Biochemist: The target is a phosphoglycerate mutase family protein from Megasphaera.

Its sequence is: MRHGKAQPFDLHQPDKLRELTEKGCNQASSMAKWASSWWPSGKTALWVSPYVRTCQTAAYLEKHLPIEQFHTHKAIASGDLVAVYNEILSRETADVVCIIGHSPFLDRWAQAWTGTAVDFKTGSMALFDFDVHGGRIGSASLLFYVHPKALKFLGPSYKE

The starting minibinder is: MYKYKVEDATFEKFKNEEGDIYYRFTLYIKDKETGEYKKVIADVDAEDDSAIILEPEPVPESKVKGEISEEVKENDFIRFSVDKILFLLQ

Predicted starting complex, target first:
Amino acid sequence: MRHGKAQPFDLHQPDKLRELTEKGCNQASSMAKWASSWWPSGKTALWVSPYVRTCQTAAYLEKHLPIEQFHTHKAIASGDLVAVYNEILSRETADVVCIIGHSPFLDRWAQAWTGTAVDFKTGSMALFDFDVHGGRIGSASLLFYVHPKALKFLGPSYKE
Amino acid sequence: MYKYKVEDATFEKFKNEEGDIYYRFTLYIKDKETGEYKKVIADVDAEDDSAIILEPEPVPESKVKGEISEEVKENDFIRFSVDKILFLLQ
Repeated sequence: MRHGKAQPFDLHQPDKLRELTEKGCNQASSMAKWASSWWPSGKTALWVSPYVRTCQTAAYLEKHLPIEQFHTHKAIASGDLVAVYNEILSRETADVVCIIGHSPFLDRWAQAWTGTAVDFKTGSMALFDFDVHGGRIGSASLLFYVHPKALKFLGPSYKE
Repeated sequence: MYKYKVEDATFEKFKNEEGDIYYRFTLYIKDKETGEYKKVIADVDAEDDSAIILEPEPVPESKVKGEISEEVKENDFIRFSVDKILFLLQ
């Protein structure tokens, strides 16, 4: 999942401290509520970039999903897929692993795993069928990508 | 693996007529296979990180200074923006 919409970048403020906008909070809340309607039973591990906007987005997922583990990892923010694979994905025993991170790294990882171009917008979520044994970084099939704007078409209970 | 290596990067903040804030990146890049140098201009939206890439223009090596500032390397938005531009150019 990519973090919700954040305050605009400003050279005079630390980028990692940018917070979600009201729109970004609504995106994260709506996505988490929608995800709760279909989220698989079993263990979920949540791994998050240590940035404020990604951690704020994660807090909305924690409210609505069966999160058993919450961790931060700097490699999600640096875009280091090899480290994400070796230190998170290859070692995780949870039934579902959820990553909250940044563009373009999520886009790059989706292409590396599936060969499919995915354009992660703010607050968007993609689901993969991940094969941890599918090579040096694993492999996957893309099951879906959902933009927050699409939630209004999925049912009246899912509002931004 | 990106096709291009960044040899020099600069950026400038600007505001369009509608009040939207952009960062205009000027990249000098080297094709890793051919060794050809190119100049790329890209506008990155300060709010949503959307990028508009102008077509790369061939440039001679003599126009490339080969300097990447520590500001580019250490600033997360700038680093994410340069990485996005390189990813889109593949």

Structural biologist: None of these binders has been made or tested, so all structures and outcomes are computed predictions.

Biochemist: The first round is D76E, in the binder's second helix. D76 lies against target D15, a like charge, and hydrogen-bonds to target Y51. What is the verdict: tighter, looser or the same?

Structural biologist: Looser, by prediction. The variant has no reliable placement on the target, so its contacts are unknown. Glutamate keeps the charge, which suggests that its extra length is the trouble.

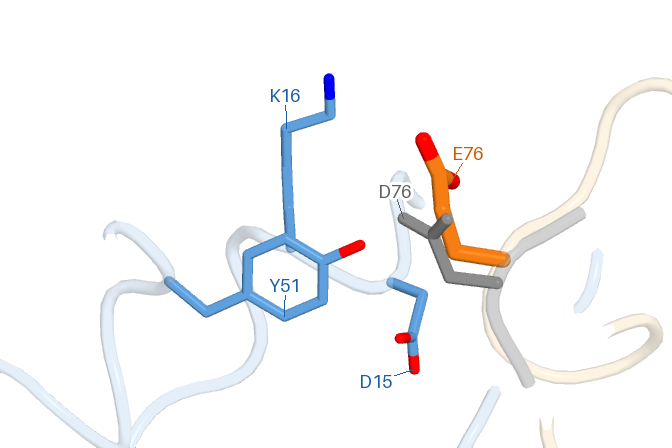
D76E is shown with target D15, K16 and Y51, with the old side chain gray, the new one orange and target residues blue. Only one of the repeated predictions is pictured each time, with dashes for its possible hydrogen bonds; the text goes by what most predictions agree on, which may be fewer bonds.

Biochemist: Binder F11, on the first strand, rests against target L11. Which direction does binding move with F11L?

Structural biologist: Predicted binding stays about flat. Leucine makes no lasting target contact, so the ring's contact seems dispensable. The starting design remains the running best.

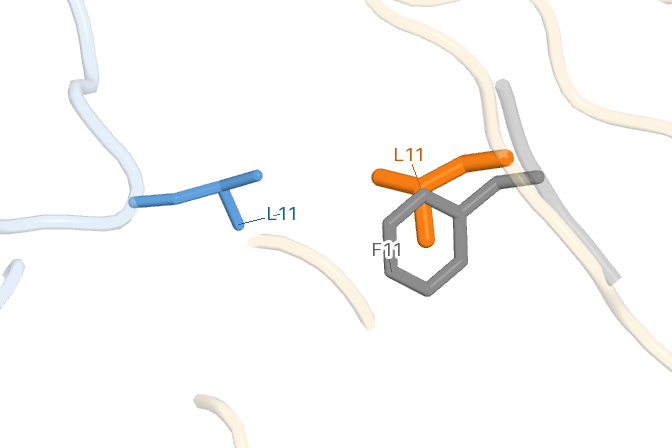
Binder substitution F11L is shown with target L11.

Biochemist: In the binder's second helix, D83 touches target P104 and F105 and forms a salt bridge with target R108. Is D83R an upgrade?

Structural biologist: No, it is a predicted downgrade, with no dependable bound arrangement. Reversing the charge probably turns attraction to R108 into repulsion.

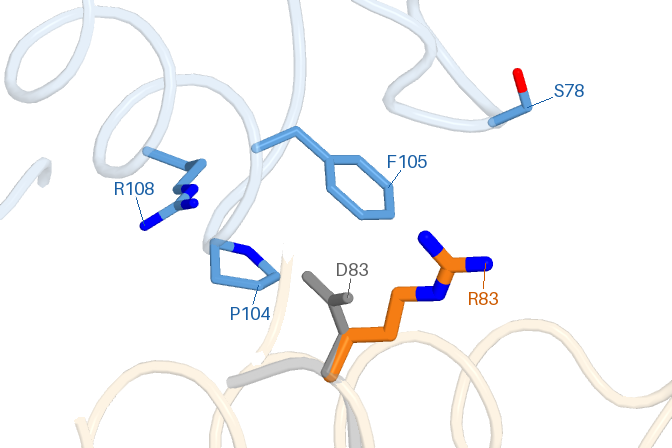
D83R is shown with target S78, P104, F105 and R108.

Biochemist: P60 sits in a binder loop with no regular target contact. Is the binder improved by P60D?

Structural biologist: It appears not; computed binding hardly changes. Aspartate does not engage the target either, which may be why, and the substitution is not kept.

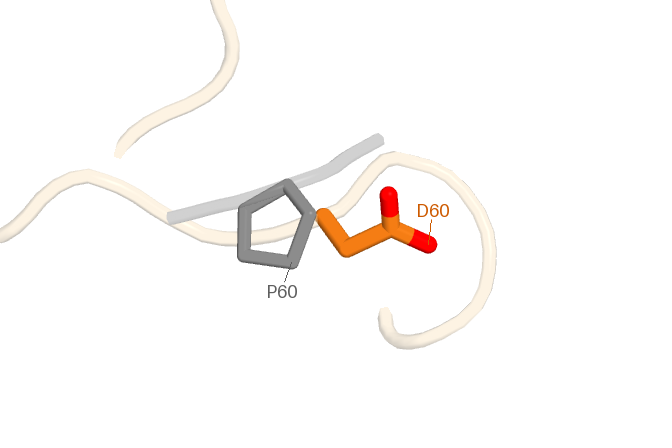
P60D is shown, with no target residue near enough to draw.

Biochemist: Binder loop residue E47 lies against target K5 and P8, forming a salt bridge with that lysine. What does E47Q do to affinity?

Structural biologist: It raises predicted affinity, giving a new running best. Q47 loses the salt bridge but still touches both residues. It also hydrogen-bonds to the backbone of target A6, while its own backbone bonds to target R18. An amide can donate a hydrogen bond where a carboxylate cannot, and the new bonds plausibly outweigh the lost charge pair.

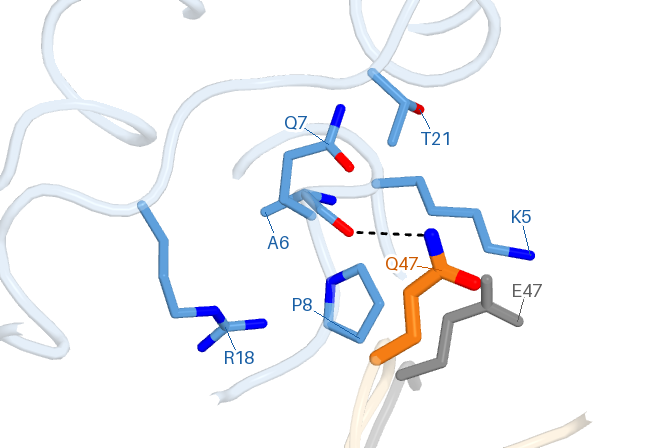
E47Q is shown with target K5, A6, Q7, P8, R18 and T21.

Biochemist: F80, in the binder's second helix, nestles against target Y51, H102 and F105. Does F80T make it a weaker binder?

Structural biologist: Yes, weaker in the prediction. Threonine retains only F105 of those partners. Binder I78 picks up a contact with target F9, but that apparently cannot make up for the short side chain's lost reach.

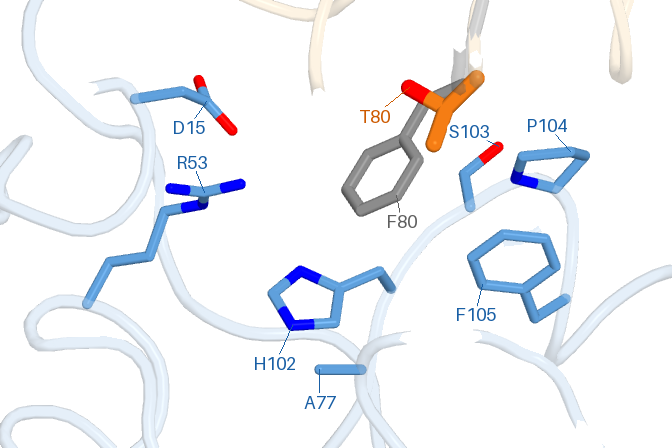
F80T is shown with target residues including D15, R53, H102 and F105.

Biochemist: On the same helix, K84 touches target P104 and sits near the positive charge of target R2. Is binding tighter, looser or the same with K84M?

Structural biologist: Far looser, as modelled, and no trustworthy complex emerges. Removing a like charge might seem helpful, so these contacts do not explain the loss. Lysine's amino group may have a polar role that methionine cannot fill, since it hydrogen-bonds to target S103 in the starting design.

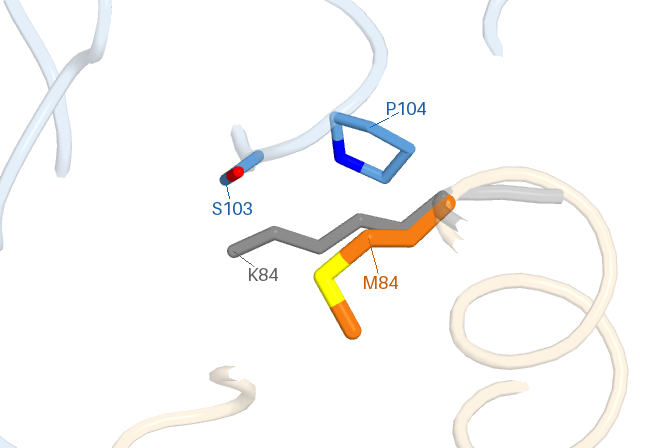
K84M is shown with target S103 and P104.

Biochemist: Binder N75, in the loop before that helix, leans on target F9. Which way does N75S move binding?

Structural biologist: Downward, according to the prediction. Serine only grazes F9, so it is probably too short to cover the ring as asparagine does.

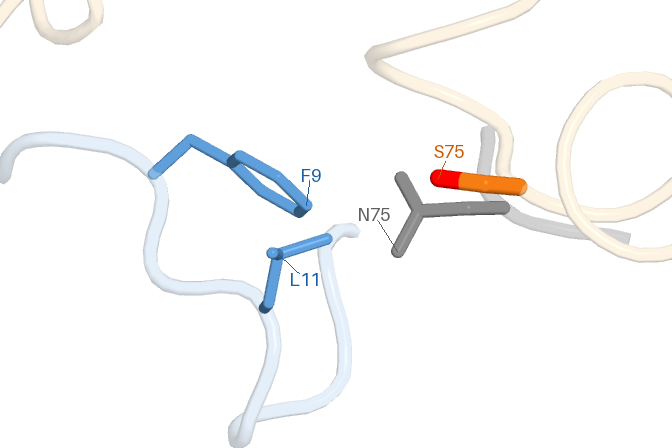
N75S is shown with target F9 and L11.

Biochemist: Back to binder F80, with its ring against target Y51, H102 and F105. Is F80R an upgrade over the running best?

Structural biologist: Yes, it is a predicted upgrade, and it is carried forward with E47Q. Arginine keeps the F105 contact and forms a salt bridge with target D15, despite the positive target residues R18 and R53 nearby. The position seems to reward reach: unlike threonine, arginine is long enough to both pack and deliver a charge to D15.

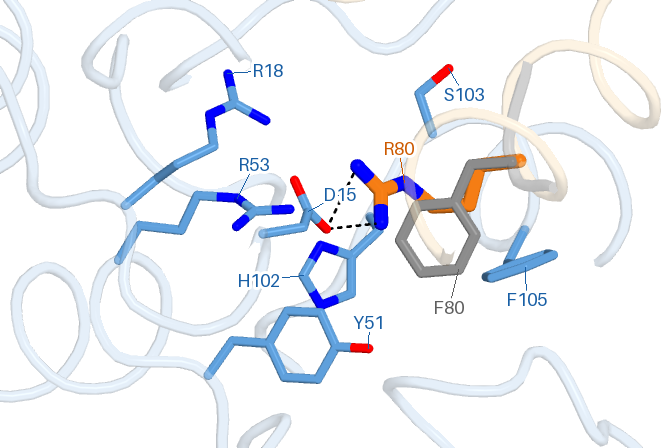
F80R is shown with target residues including D15, R18, R53 and F105.

Biochemist: This round combines K5E, V40A and D83E. Binder K5 and V40, on the first and third strands, have no stable target contacts, while D83 touches target P104 and pairs with target R108. Is the binder improved?

Structural biologist: It appears so from the computed result, and all three join the running best. E5 and A40 stay out of the interface. E83 keeps the salt bridge but leaves P104, and binder A46 loses a backbone hydrogen bond to target R18. These contacts do not account for the gain, and no single substitution can take the credit.

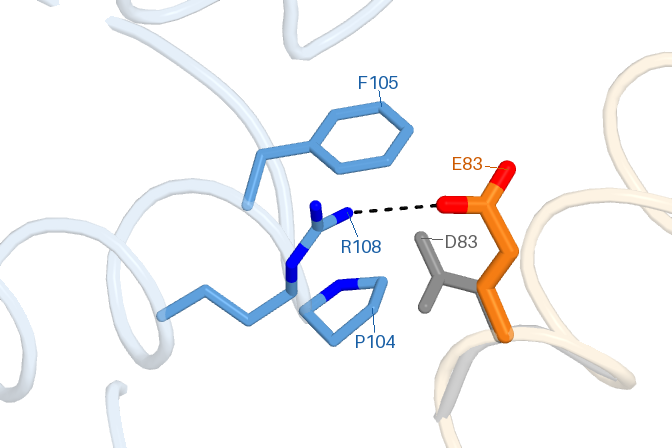
D83E is shown with target P104, F105 and R108.

Biochemist: I52, on the binder's fourth strand, makes no persistent contact with the target. What does I52E do to affinity?

Structural biologist: It lowers expected affinity sharply, leaving the binder's placement uncertain. No direct contact explains that. Isoleucine may support the binder's own fold, in a spot where a charge would be costly.

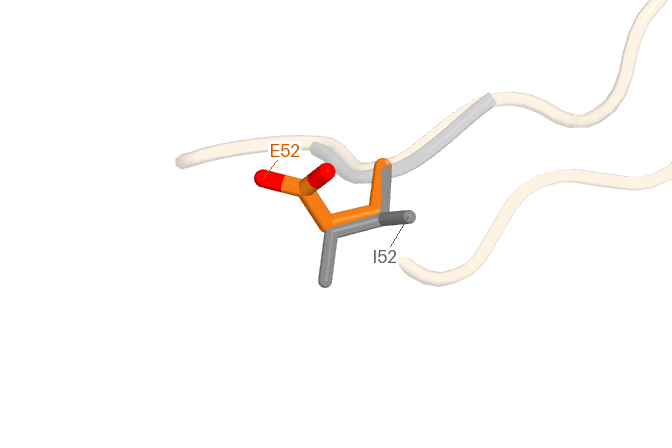
I52E is laid onto the earlier design's pose, with no target residue near enough to draw.

Biochemist: Next come Y23R, F87Y and Q90M. On the binder's second strand, Y23 touches target F9. Its helical F87 lies across target D107, R108 and Q111, and its terminal Q90 hydrogen-bonds to that same Q111. Do these make a weaker binder?

Structural biologist: Yes, much weaker by prediction, with no convincing bound structure. Losing the ring beside F9 could hurt, as could adding a hydroxyl at 87 or removing the amide at 90, but their effects cannot be separated.

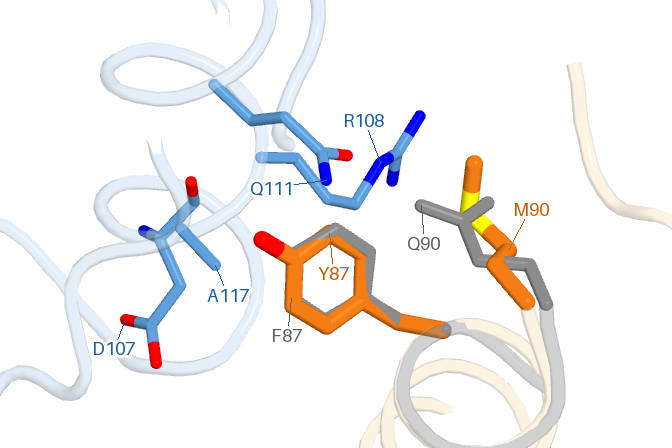
F87Y and Q90M are laid onto the earlier design's pose beside target D107, R108, Q111 and A117.

Biochemist: Binder F11 touches target L11, and the backbone of binder loop residue D48 hydrogen-bonds to target R2. R79, in the binder's second helix, just brushes target A77, S78 and F105. What is the verdict on F11R, D48L and R79W together?

Structural biologist: Much looser, the prediction says, and the complex is too uncertain to read contacts from. Leucine might reshape the loop facing R2, or tryptophan might crowd the helix's edge. Arginine at 11 could also contribute, even though leucine is tolerated there.

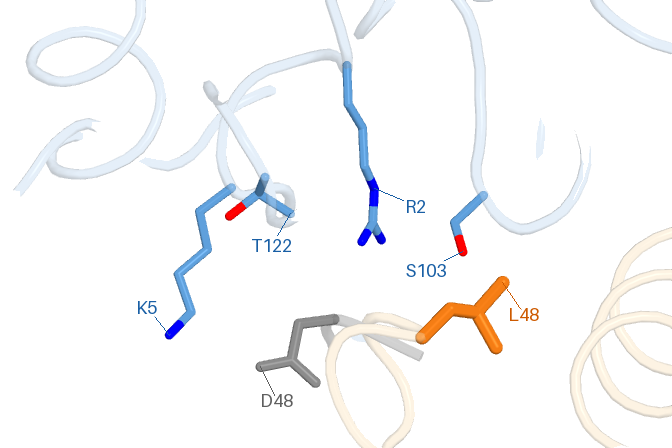
D48L is laid onto the earlier design's pose beside target R2, K5, S103 and T122.

Biochemist: Now take Q47F, F77H and F87R. Binder Q47 touches target K5 and P8 and bonds to target A6 and R18. In the binder's second helix, F77 meets target F9, and F87 covers target D107, R108 and Q111. Which direction does binding move?

Structural biologist: Steeply downward in the model, with no settled way of docking. Phenylalanine cannot make glutamine's side-chain hydrogen bond, histidine offers F9 a more polar partner, and arginine brings a positive charge toward R108. Any of these could be responsible.

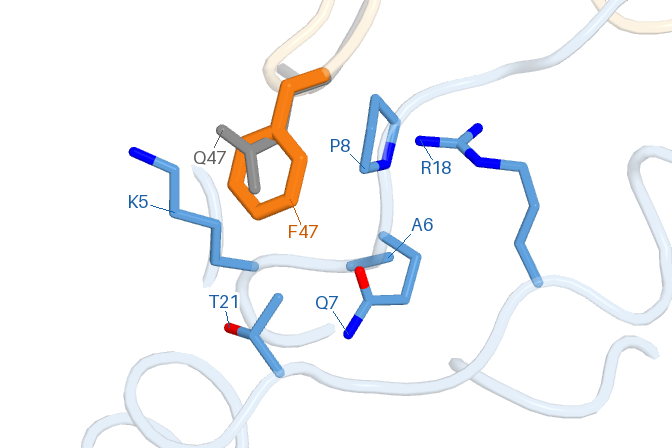
Q47F is laid onto the earlier design's pose beside target K5, A6, Q7, P8, R18 and T21.

Biochemist: F11L, K13Q and F14K all fall on the binder's first strand. Of the old residues, only F11 consistently reaches the target, at its L11. Is this set an upgrade?

Structural biologist: Yes, a computed upgrade, and all three are kept. The new leucine only skims target L11, and Q13 and K14 form no lasting contacts. The gains appear elsewhere: binder Y23 hydrogen-bonds to the backbone of target F9, binder A46 regains its bond to target R18, and binder R80 touches target H102. The strand changes may let the binder seat differently. F11L alone was about neutral in an earlier background, but the cause here is not isolated.

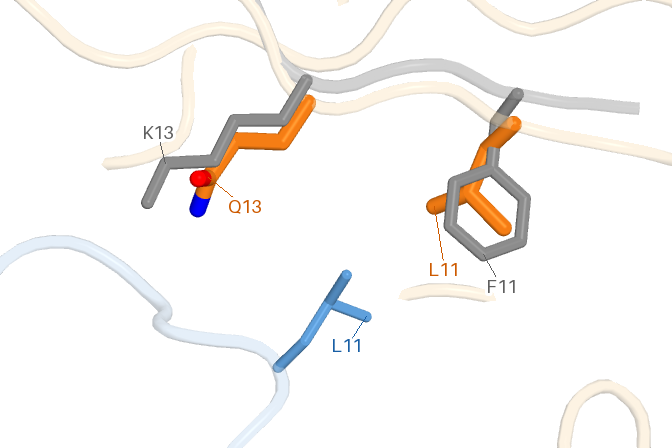
Binder substitutions F11L and K13Q are shown with target L11.

Biochemist: Consider Q47D, D76E and F77Y. Binder Q47 still engages target K5, A6, P8 and R18. Binder D76 sits against target D15 and hydrogen-bonds to target Y51, while binder F77 touches target F9 and D15. Is the binder improved?

Structural biologist: It appears not; predicted binding worsens greatly. D47 forms a salt bridge with target K5 but loses glutamine's packing and hydrogen bonds. E76 touches Y51 without bonding to it, and Y77 keeps both partners. The backbones of binder A46 and D48 also lose their bonds to target R18 and R2, and binder E83 loses contact with target F105. The earlier single substitutions cast suspicion on positions 47 and 76, though this round cannot divide the blame.

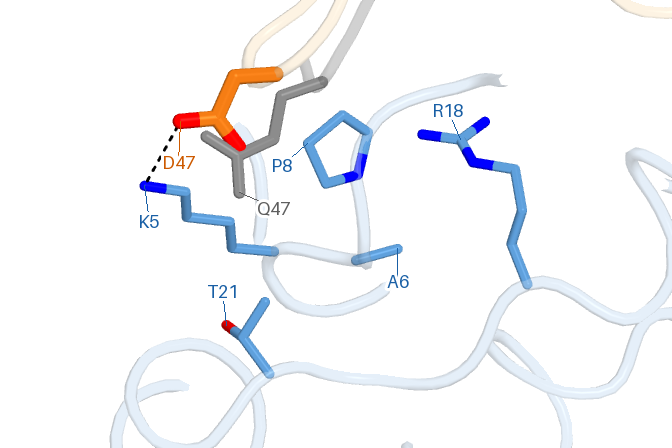
Q47D is shown with target K5, A6, P8, R18 and T21.

Biochemist: Which design comes out best overall?

Structural biologist: The binder carrying K5E, F11L, K13Q, F14K, V40A, E47Q, F80R and D83E. It is predicted to bind far better than the start, and its interface is modelled with confidence.

Its sequence is: MYKYEVEDATLEQKKNEEGDIYYRFTLYIKDKETGEYKKAIADVDAQDDSAIILEPEPVPESKVKGEISEEVKENDFIRRSVEKILFLLQ

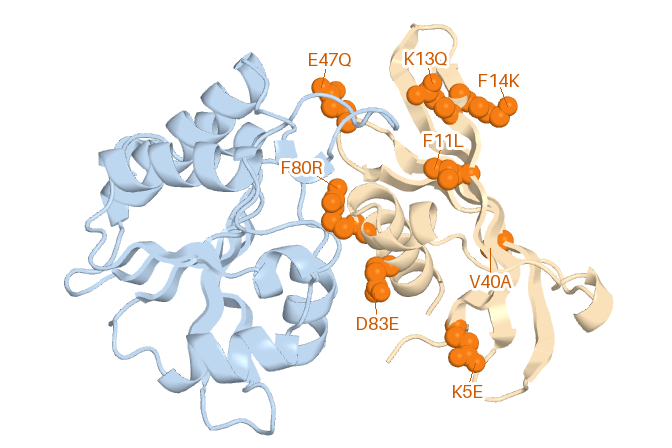
The whole final complex is shown with the target pale blue, the binder pale orange and side chains that differ from the start as orange spheres.

Biochemist: So what does this target want from a binder?

Structural biologist: The predictions favor a binder loop that hydrogen-bonds to the target's N-terminal stretch. That means a neutral amide at 47, backbone bonds from 46 through 48, and an acid at 49 facing target R2. Around target F9, they favor keeping the binder's aromatic Y23 and F77 along with N75.

Along the second helix, they favor a short aspartate at 76 for target Y51, a long, positive arginine at 80 for target D15 and F105, an acid at 83 for target R108, and lysine at 84 beside target P104. Binder F87 covers the target helix around R108, though the preferences at 23, 77 and 87 rest on combined substitutions, and 49 is never varied.

They argue against acids at 47, small side chains at 75 or 80, a longer acid at 76, a positive charge at 83 and methionine at 84. Positions outside the interface seem to matter too, so they also favor keeping a hydrophobic residue at 52.